Sequence variants of a minibinder against a sulfotransferase family protein

The target is a sulfotransferase family protein from Methyloceanibacter caenitepidi.

Target sequence: MLDPFSDVRSKTPPPAPWLHHHAGADLIEAGMKETGRNPDDYVFFTTIRNPWARVFSAYKFGLKNSNSTWHAPAVSEGSVNGFVQHPHVIGKMRGHTLESKTTKRVKIFRIEDQGDEMLTLASSVVGAPLSLPYVNTTEDSRYADAFTEANAIGLVAEIFASDIAFAGYSF

Starting binder sequence: MKLPEGVILGTNYTNSKGEPVFALIFFLKDGDYTAPAYIQDKDGKVTSKYYEDMTDEERQEIKNVLDDSLIDEFIFLLPKK

Predicted starting complex, target first:
Amino acid sequence: MLDPFSDVRSKTPPPAPWLHHHAGADLIEAGMKETGRNPDDYVFFTTIRNPWARVFSAYKFGLKNSNSTWHAPAVSEGSVNGFVQHPHVIGKMRGHTLESKTTKRVKIFRIEDQGDEMLTLASSVVGAPLSLPYVNTTEDSRYADAFTEANAIGLVAEIFASDIAFAGYSF
Amino acid sequence: MKLPEGVILGTNYTNSKGEPVFALIFFLKDGDYTAPAYIQDKDGKVTSKYYEDMTDEERQEIKNVLDDSLIDEFIFLLPKK
């Protein structure tokens, strides 16, 4: 198997600029350049989704999975309203907003309705048909039943303001 | 998660010892992957570990991160041609 980062795997990694818990595209690009990789040789892309659906999905996953970083906040708060207000959840979510993770280089797809477009791009770049194991059929009306507090709804909108502005999401 | 050979994901997590980890997940044939990781200890020293040298517990932590993460937490890097 060819490994395009085999030289990085065999070396002591550089300290600091891209080794942290919120590595967005700007830090990935910097790390690539420091290790002799040209970001222009790659297509960068990511997905976004309705922020309330995203938070509710993390909450449900946390309830079901005791090994998840979401587990303790999900159980201790007992609702998605409390979950999103938990400091650990806020910190993690702020690190993964569109503004936090992307540069102009990164192509952005809505998971709800641009999955085929995303796979078409990826397939053309790789030169082979692609499929994702992740199904983009997420529930979203169920988050509206679960979020019952205006301050929690508003907090999600504040955290993901860049995602909302880019893609036009609403509760 | 099963992605095509040649796809690379970067992901961050905190391991069971409380240490920050940055894993580079290299997807191989048939949904296999390897995931060398950079680990920062309490003194701030960064070391690396190949996936092949990880314990079953360490490998399971990476699998849990992949299962735990939403797809929109990743930046996908596809090598051109």

All structures and all gains or losses in binding described here are computed predictions, unconfirmed by measurement.

The first mutant carries the change E73L, and predicted binding is unchanged from the starting binder, which serves as the parent sequence until a mutant improves on it. In a binder loop, E73 rests against target H96. Leucine also reaches target T46, L98 and K101, but the binder adopts a different pose, and the added contacts bring no net benefit.

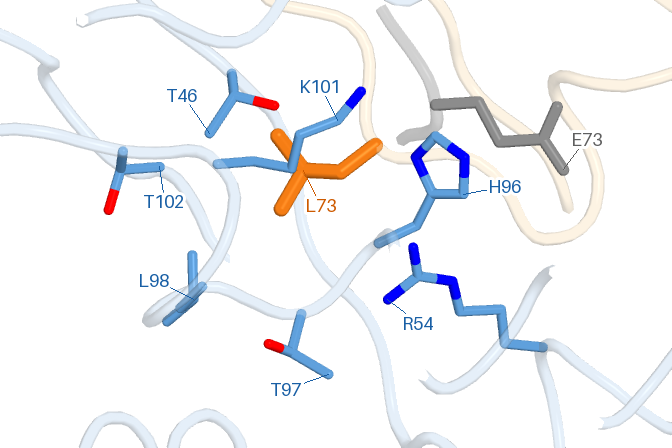
E73L is shown near target H96, L98 and K101, with the old side chain in gray, the new one in orange and target residues in blue. These views use one predicted model apiece and draw its polar contacts as dashes; some don't hold up in repeat predictions, and the text doesn't count them.

With tyrosine at the same position, E73Y, predicted binding is again unchanged. The binder docks differently here too, with the ring against target residues including I48, R54 and H96 and a hydrogen bond to target D163. Touching more of the target does not by itself make a better design.

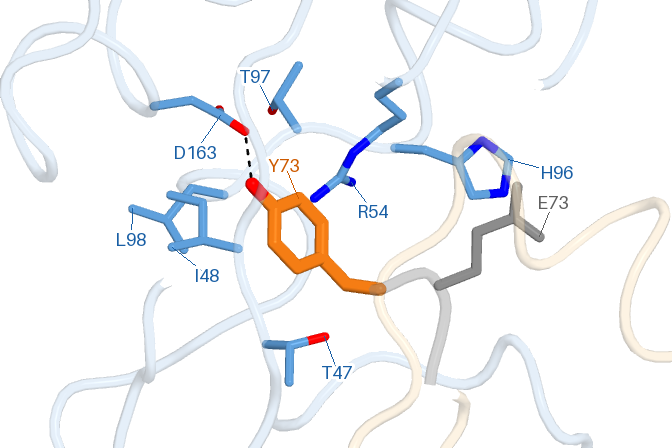
E73Y is shown among target I48, R54, H96 and D163.

The F76Y mutant is predicted to bind more weakly. F76 lies in the binder's fifth strand, pairing backbone to backbone with target F45 and packing against the same residue. The mutant cannot be placed reliably on the target, so the cause is uncertain, but an added hydroxyl may be costly in such a nonpolar contact.

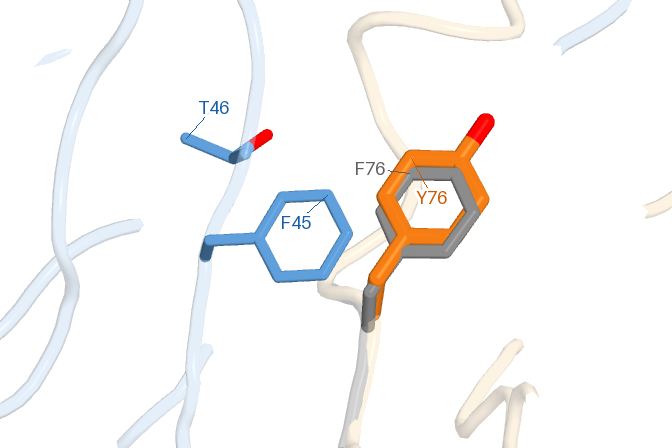
F76Y is shown beside target F45 and T46.

One residue along the strand, L77Y leaves predicted binding about the same. Tyrosine keeps the leucine's contacts with target I28, M32 and F44 and adds target Y42 as the pose shifts. This hydrophobic patch appears to accept a larger side chain without rewarding it.

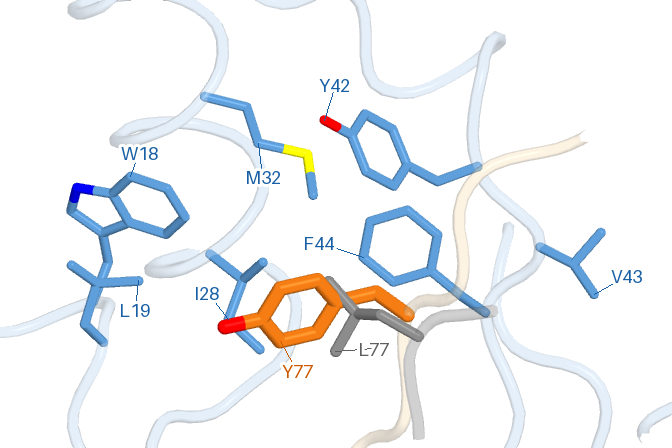
L77Y is shown with target I28, M32, Y42 and F44.

The F76A mutant is expected to be a much weaker binder, and it has no dependable modelled pose. Alanine can still form backbone hydrogen bonds but lacks the ring that meets target F45. Together with F76Y, this suggests that the position needs both bulk and a fully nonpolar side chain.

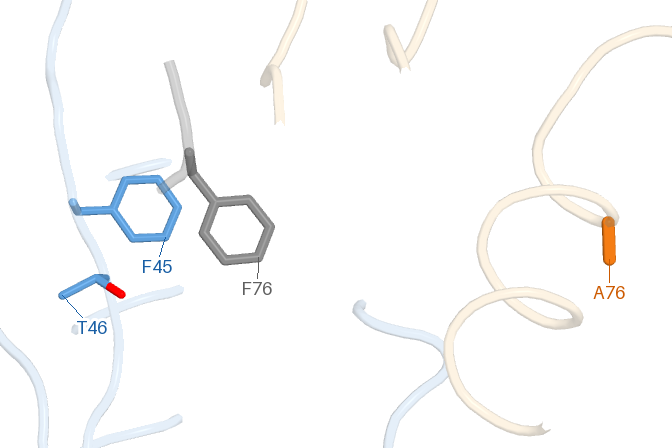
F76A is superimposed on the parent's pose, next to target F45 and T46.

The change F26E is predicted to improve binding greatly. In the binder's second strand, F26 has no consistent partner on the target, whereas glutamate forms a salt bridge with target R37. The pose also adjusts, bringing binder L3 against target L130 and binder N12 against target L19 and H96. The gain plausibly comes from both the charge pair and the new seating. This mutant becomes the parent sequence.

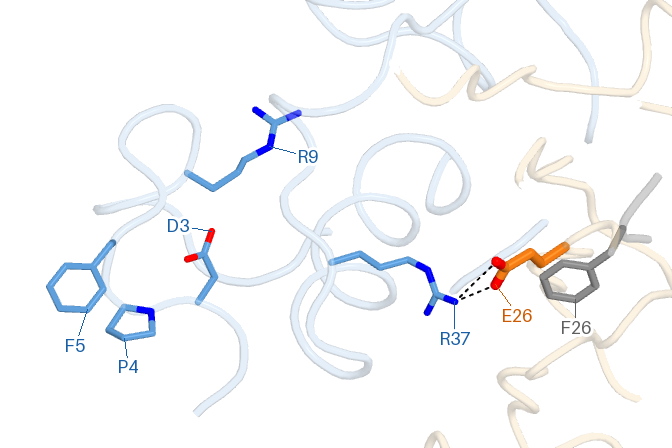
F26E is shown with target F5, R9 and R37.

With N12S, in the binder's first strand, predicted binding is unchanged. Serine gives up the asparagine's packing against target L19 and H96 and its hydrogen bond to the backbone of target G95, but it still hydrogen bonds to H96. A small polar residue seems sufficient here.

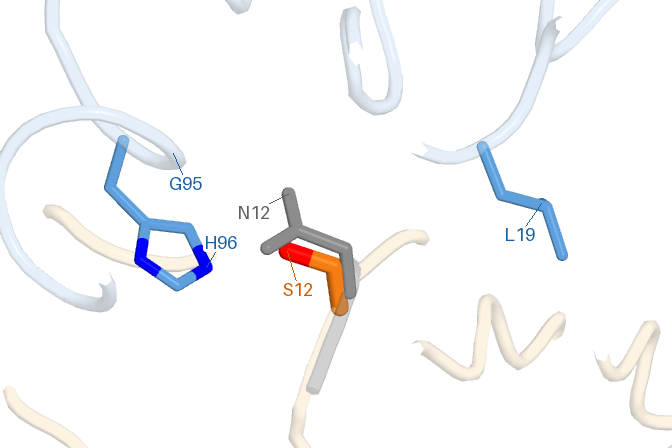
N12S is shown near target L19, G95 and H96.

The E26D mutant is predicted to bind about as tightly as the parent sequence. Aspartate is shorter by one methylene group yet preserves the salt bridge to target R37, which suggests that charge matters more than exact reach. The parent sequence keeps E26.

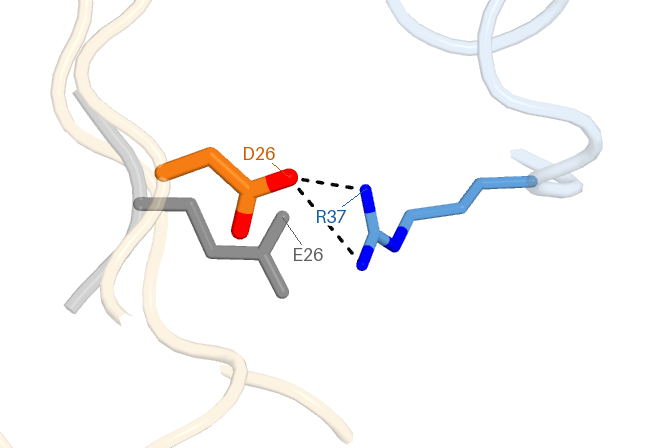
E26D is shown with target R37.

Made together, V7L and L77K are predicted to impair binding severely. In the parent sequence, V7 of the first strand only grazes target V126, while L77 sits against target I28, M32, Y42 and F44. No reliable pose emerges for the mutant. Placing a charged lysine in a patch that accepts leucine or tyrosine is a likely cause, but the effects of the two changes cannot be separated.

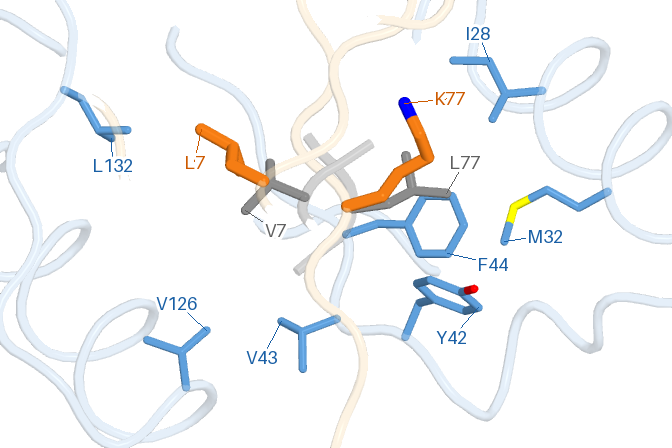
L77K and V7L are shown with target I28, M32, Y42, F44 and V126.

The P4R mutant is predicted to bind far more weakly. P4, in the loop at the binder's amino terminus, lies against target L130, whereas arginine only brushes target V126 and A128. The binder moves, its L3 leaves target L130, and its N12 loses hydrogen bonds to target G95 and H96. A compact, rigid proline probably suits this nonpolar surface better than a long, charged side chain.

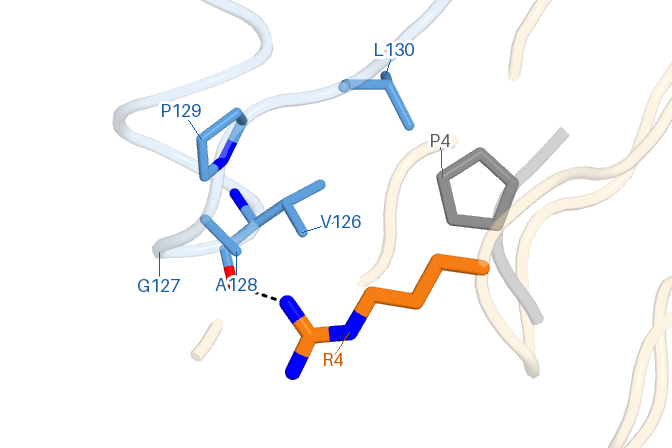
P4R is shown beside the target segment from V126 to L130.

With the neighboring change L3T, predicted binding is also sharply reduced. Leucine contacts target L130, but the smaller, more polar threonine finds no lasting partner. The pose shifts, and although some new contacts form, binder N12 again loses hydrogen bonds to target G95 and H96. The terminal loop thus seems to help position other parts of the interface.

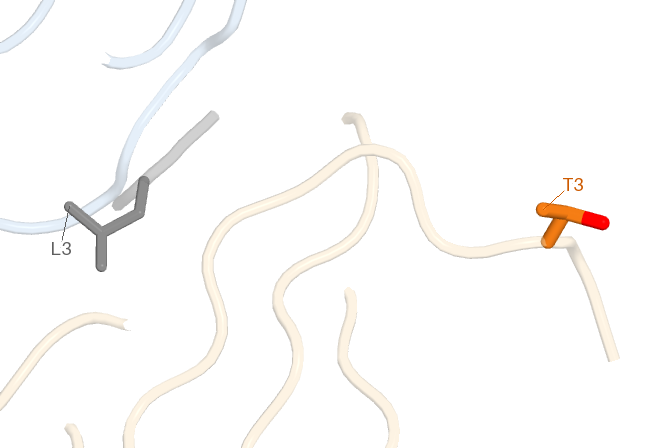
L3T is shown with the parent binder superimposed on the new pose and no target residue near enough to draw.

The double mutant with E73Y and P79W is expected to be a much weaker binder. Binder Y73 trades the glutamate's salt bridge with target K92 for broad packing and a hydrogen bond to target D163. In the fifth strand, W79 keeps the proline's contact with target Y42 and extends to target P4 and D41, while the binder shifts and its L3 parts from target L130. Tryptophan is the likelier cause, since E73Y alone is neutral, but that comparison uses an earlier parent sequence and does not settle the matter.

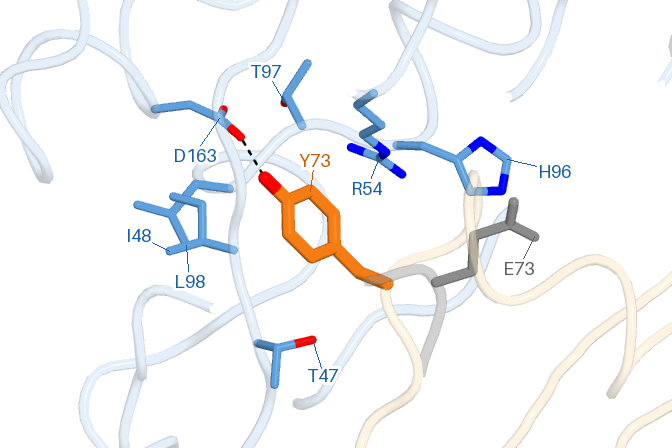
The E73Y change of the double mutant is shown with target I48, R54, H96 and D163.

In the binder's first helix, D68E leaves predicted binding unchanged. Aspartate hydrogen bonds to target S68 and T69, whereas the longer glutamate simply rests against target N67 and S68. Those hydrogen bonds appear to contribute little overall, as is common when water can take their place.

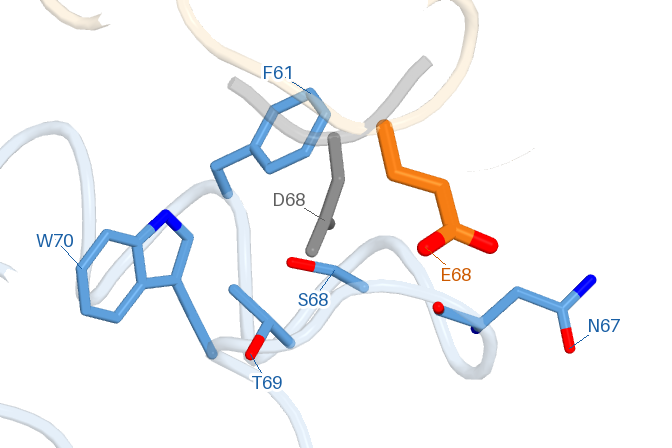
D68E is shown near target N67, S68 and T69.

The change N12F is predicted to impair binding. Phenylalanine lies against target W18 and A23, and the asparagine's hydrogen bonds to target G95 and H96 are gone. Because serine retains bonds to H96 and is tolerated, the likely lesson is that hydrophobic packing does not replace this polar link.

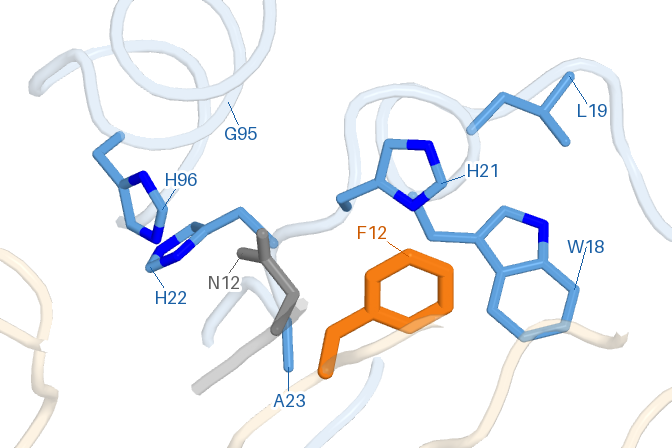
N12F is shown with target W18, A23, G95 and H96.

For L70I, in a binder loop, predicted binding is essentially the same. Leucine touches target R54 and A58, and its isomer keeps only the contact with R54. The precise branching of this side chain seems to matter little.

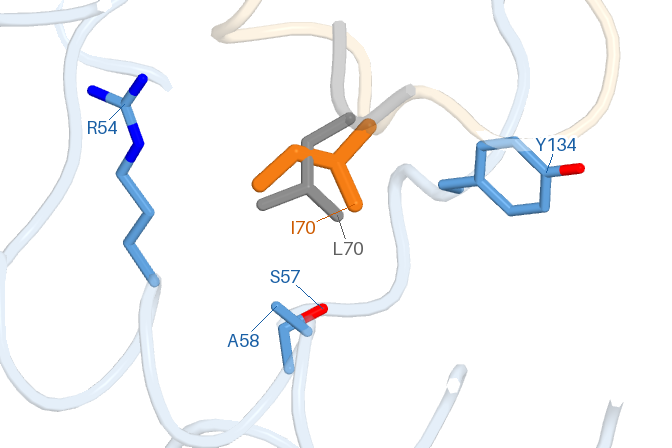
L70I is shown beside target R54, S57 and A58.

The P79I mutant is predicted to bind much more weakly. Proline sits against target Y42, but isoleucine pairs with the backbone of target V43 and meets target F45, A122, V125 and V126. In the starting binder these are the partners of L78, so the fifth strand appears to have slipped by one residue. Binder N12 also loses hydrogen bonds to target G95 and H96. Proline may hold the strand in place, an idea consistent with the mutant containing P79W.

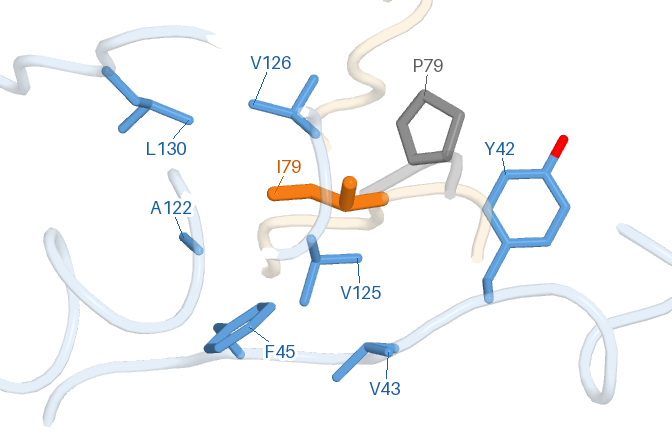
P79I is shown with target Y42, V43, F45, A122, V125 and V126.

The mutant combining D68N and D72E is predicted to bind more tightly. Binder N68 packs against target F61 and S68 in place of the aspartate's hydrogen bonds. In the following loop, E72 preserves the salt bridge to target R49 and the backbone hydrogen bond to target K101, while exchanging a hydrogen bond to target T47 for packing against T47 and I48. Added packing at either site could explain the gain, and neither change is tested alone. Both pass into the parent sequence.

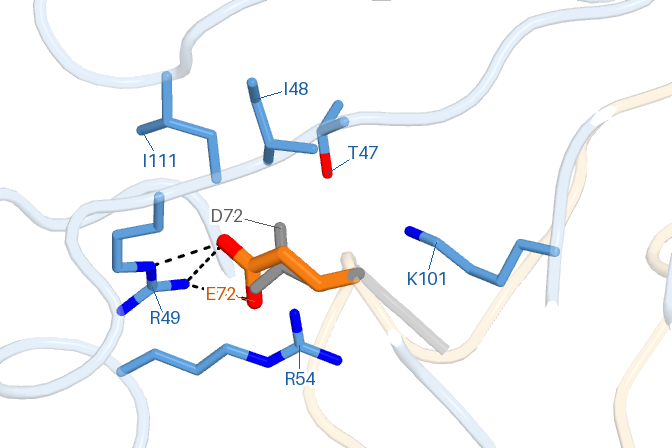
D72E is shown among target T47, I48, R49, R54 and K101.

The P36F mutant is expected to be a stronger binder. In the binder's third strand, proline contacts only target F5. Phenylalanine keeps that contact and reaches G31, E34 and T35 on a target helix, and binder L24 gains contacts with target G31 and M32. Glycine leaves an open patch on a helix surface, which the flat ring probably helps to cover. The change is kept.

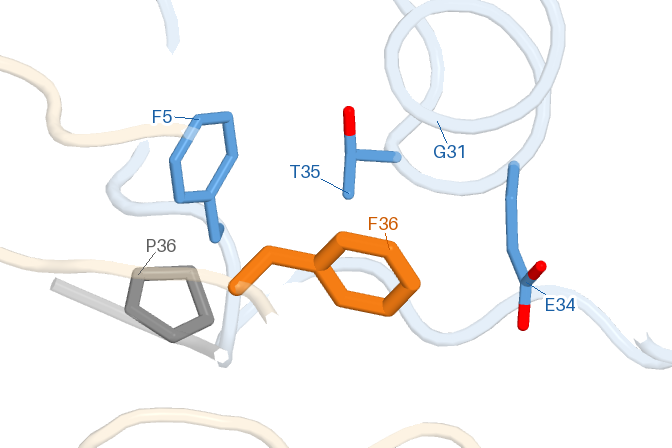
P36F is shown with target F5, G31, E34 and T35.

The best design overall carries F26E, P36F, D68N and D72E. Its interface is modelled with confidence, and it is predicted to bind far more tightly than the starting binder.

Final binder sequence: MKLPEGVILGTNYTNSKGEPVFALIEFLKDGDYTAFAYIQDKDGKVTSKYYEDMTDEERQEIKNVLDNSLIEEFIFLLPKK

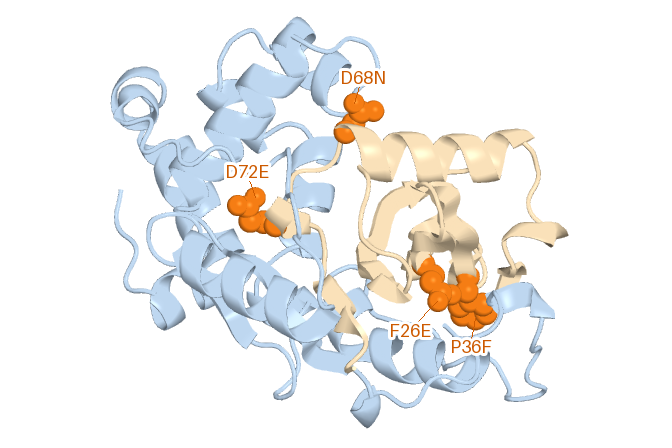
The whole final complex is shown with the target in pale blue, the binder in pale orange and the side chains that differ from the start as orange spheres.

Against this target, the predictions favor a binder strand that pairs with the backbone of target V43 and F45. That strand does best with phenylalanine at position 76, leucine or tyrosine at 77 and proline at 79. Elsewhere on the binder, they favor an acidic residue at 26 for target R37, phenylalanine at 36 for the helix around target G31, and a small hydrogen-bonding residue at 12 for target H96. Binder N68 and E72 are favored as a pair, with the acid facing target R49. Binder L3 and P4 are both worth retaining, although only P4 still contacts target L130 in the final model.

The predictions disfavor shrinking binder F76 or adding a hydroxyl to it, placing a bulky ring at 12, replacing the proline at 79, and introducing polar or charged residues at 3 and 4 or, less certainly, a charge at 77. Extra packing at binder position 73 offers no predicted advantage.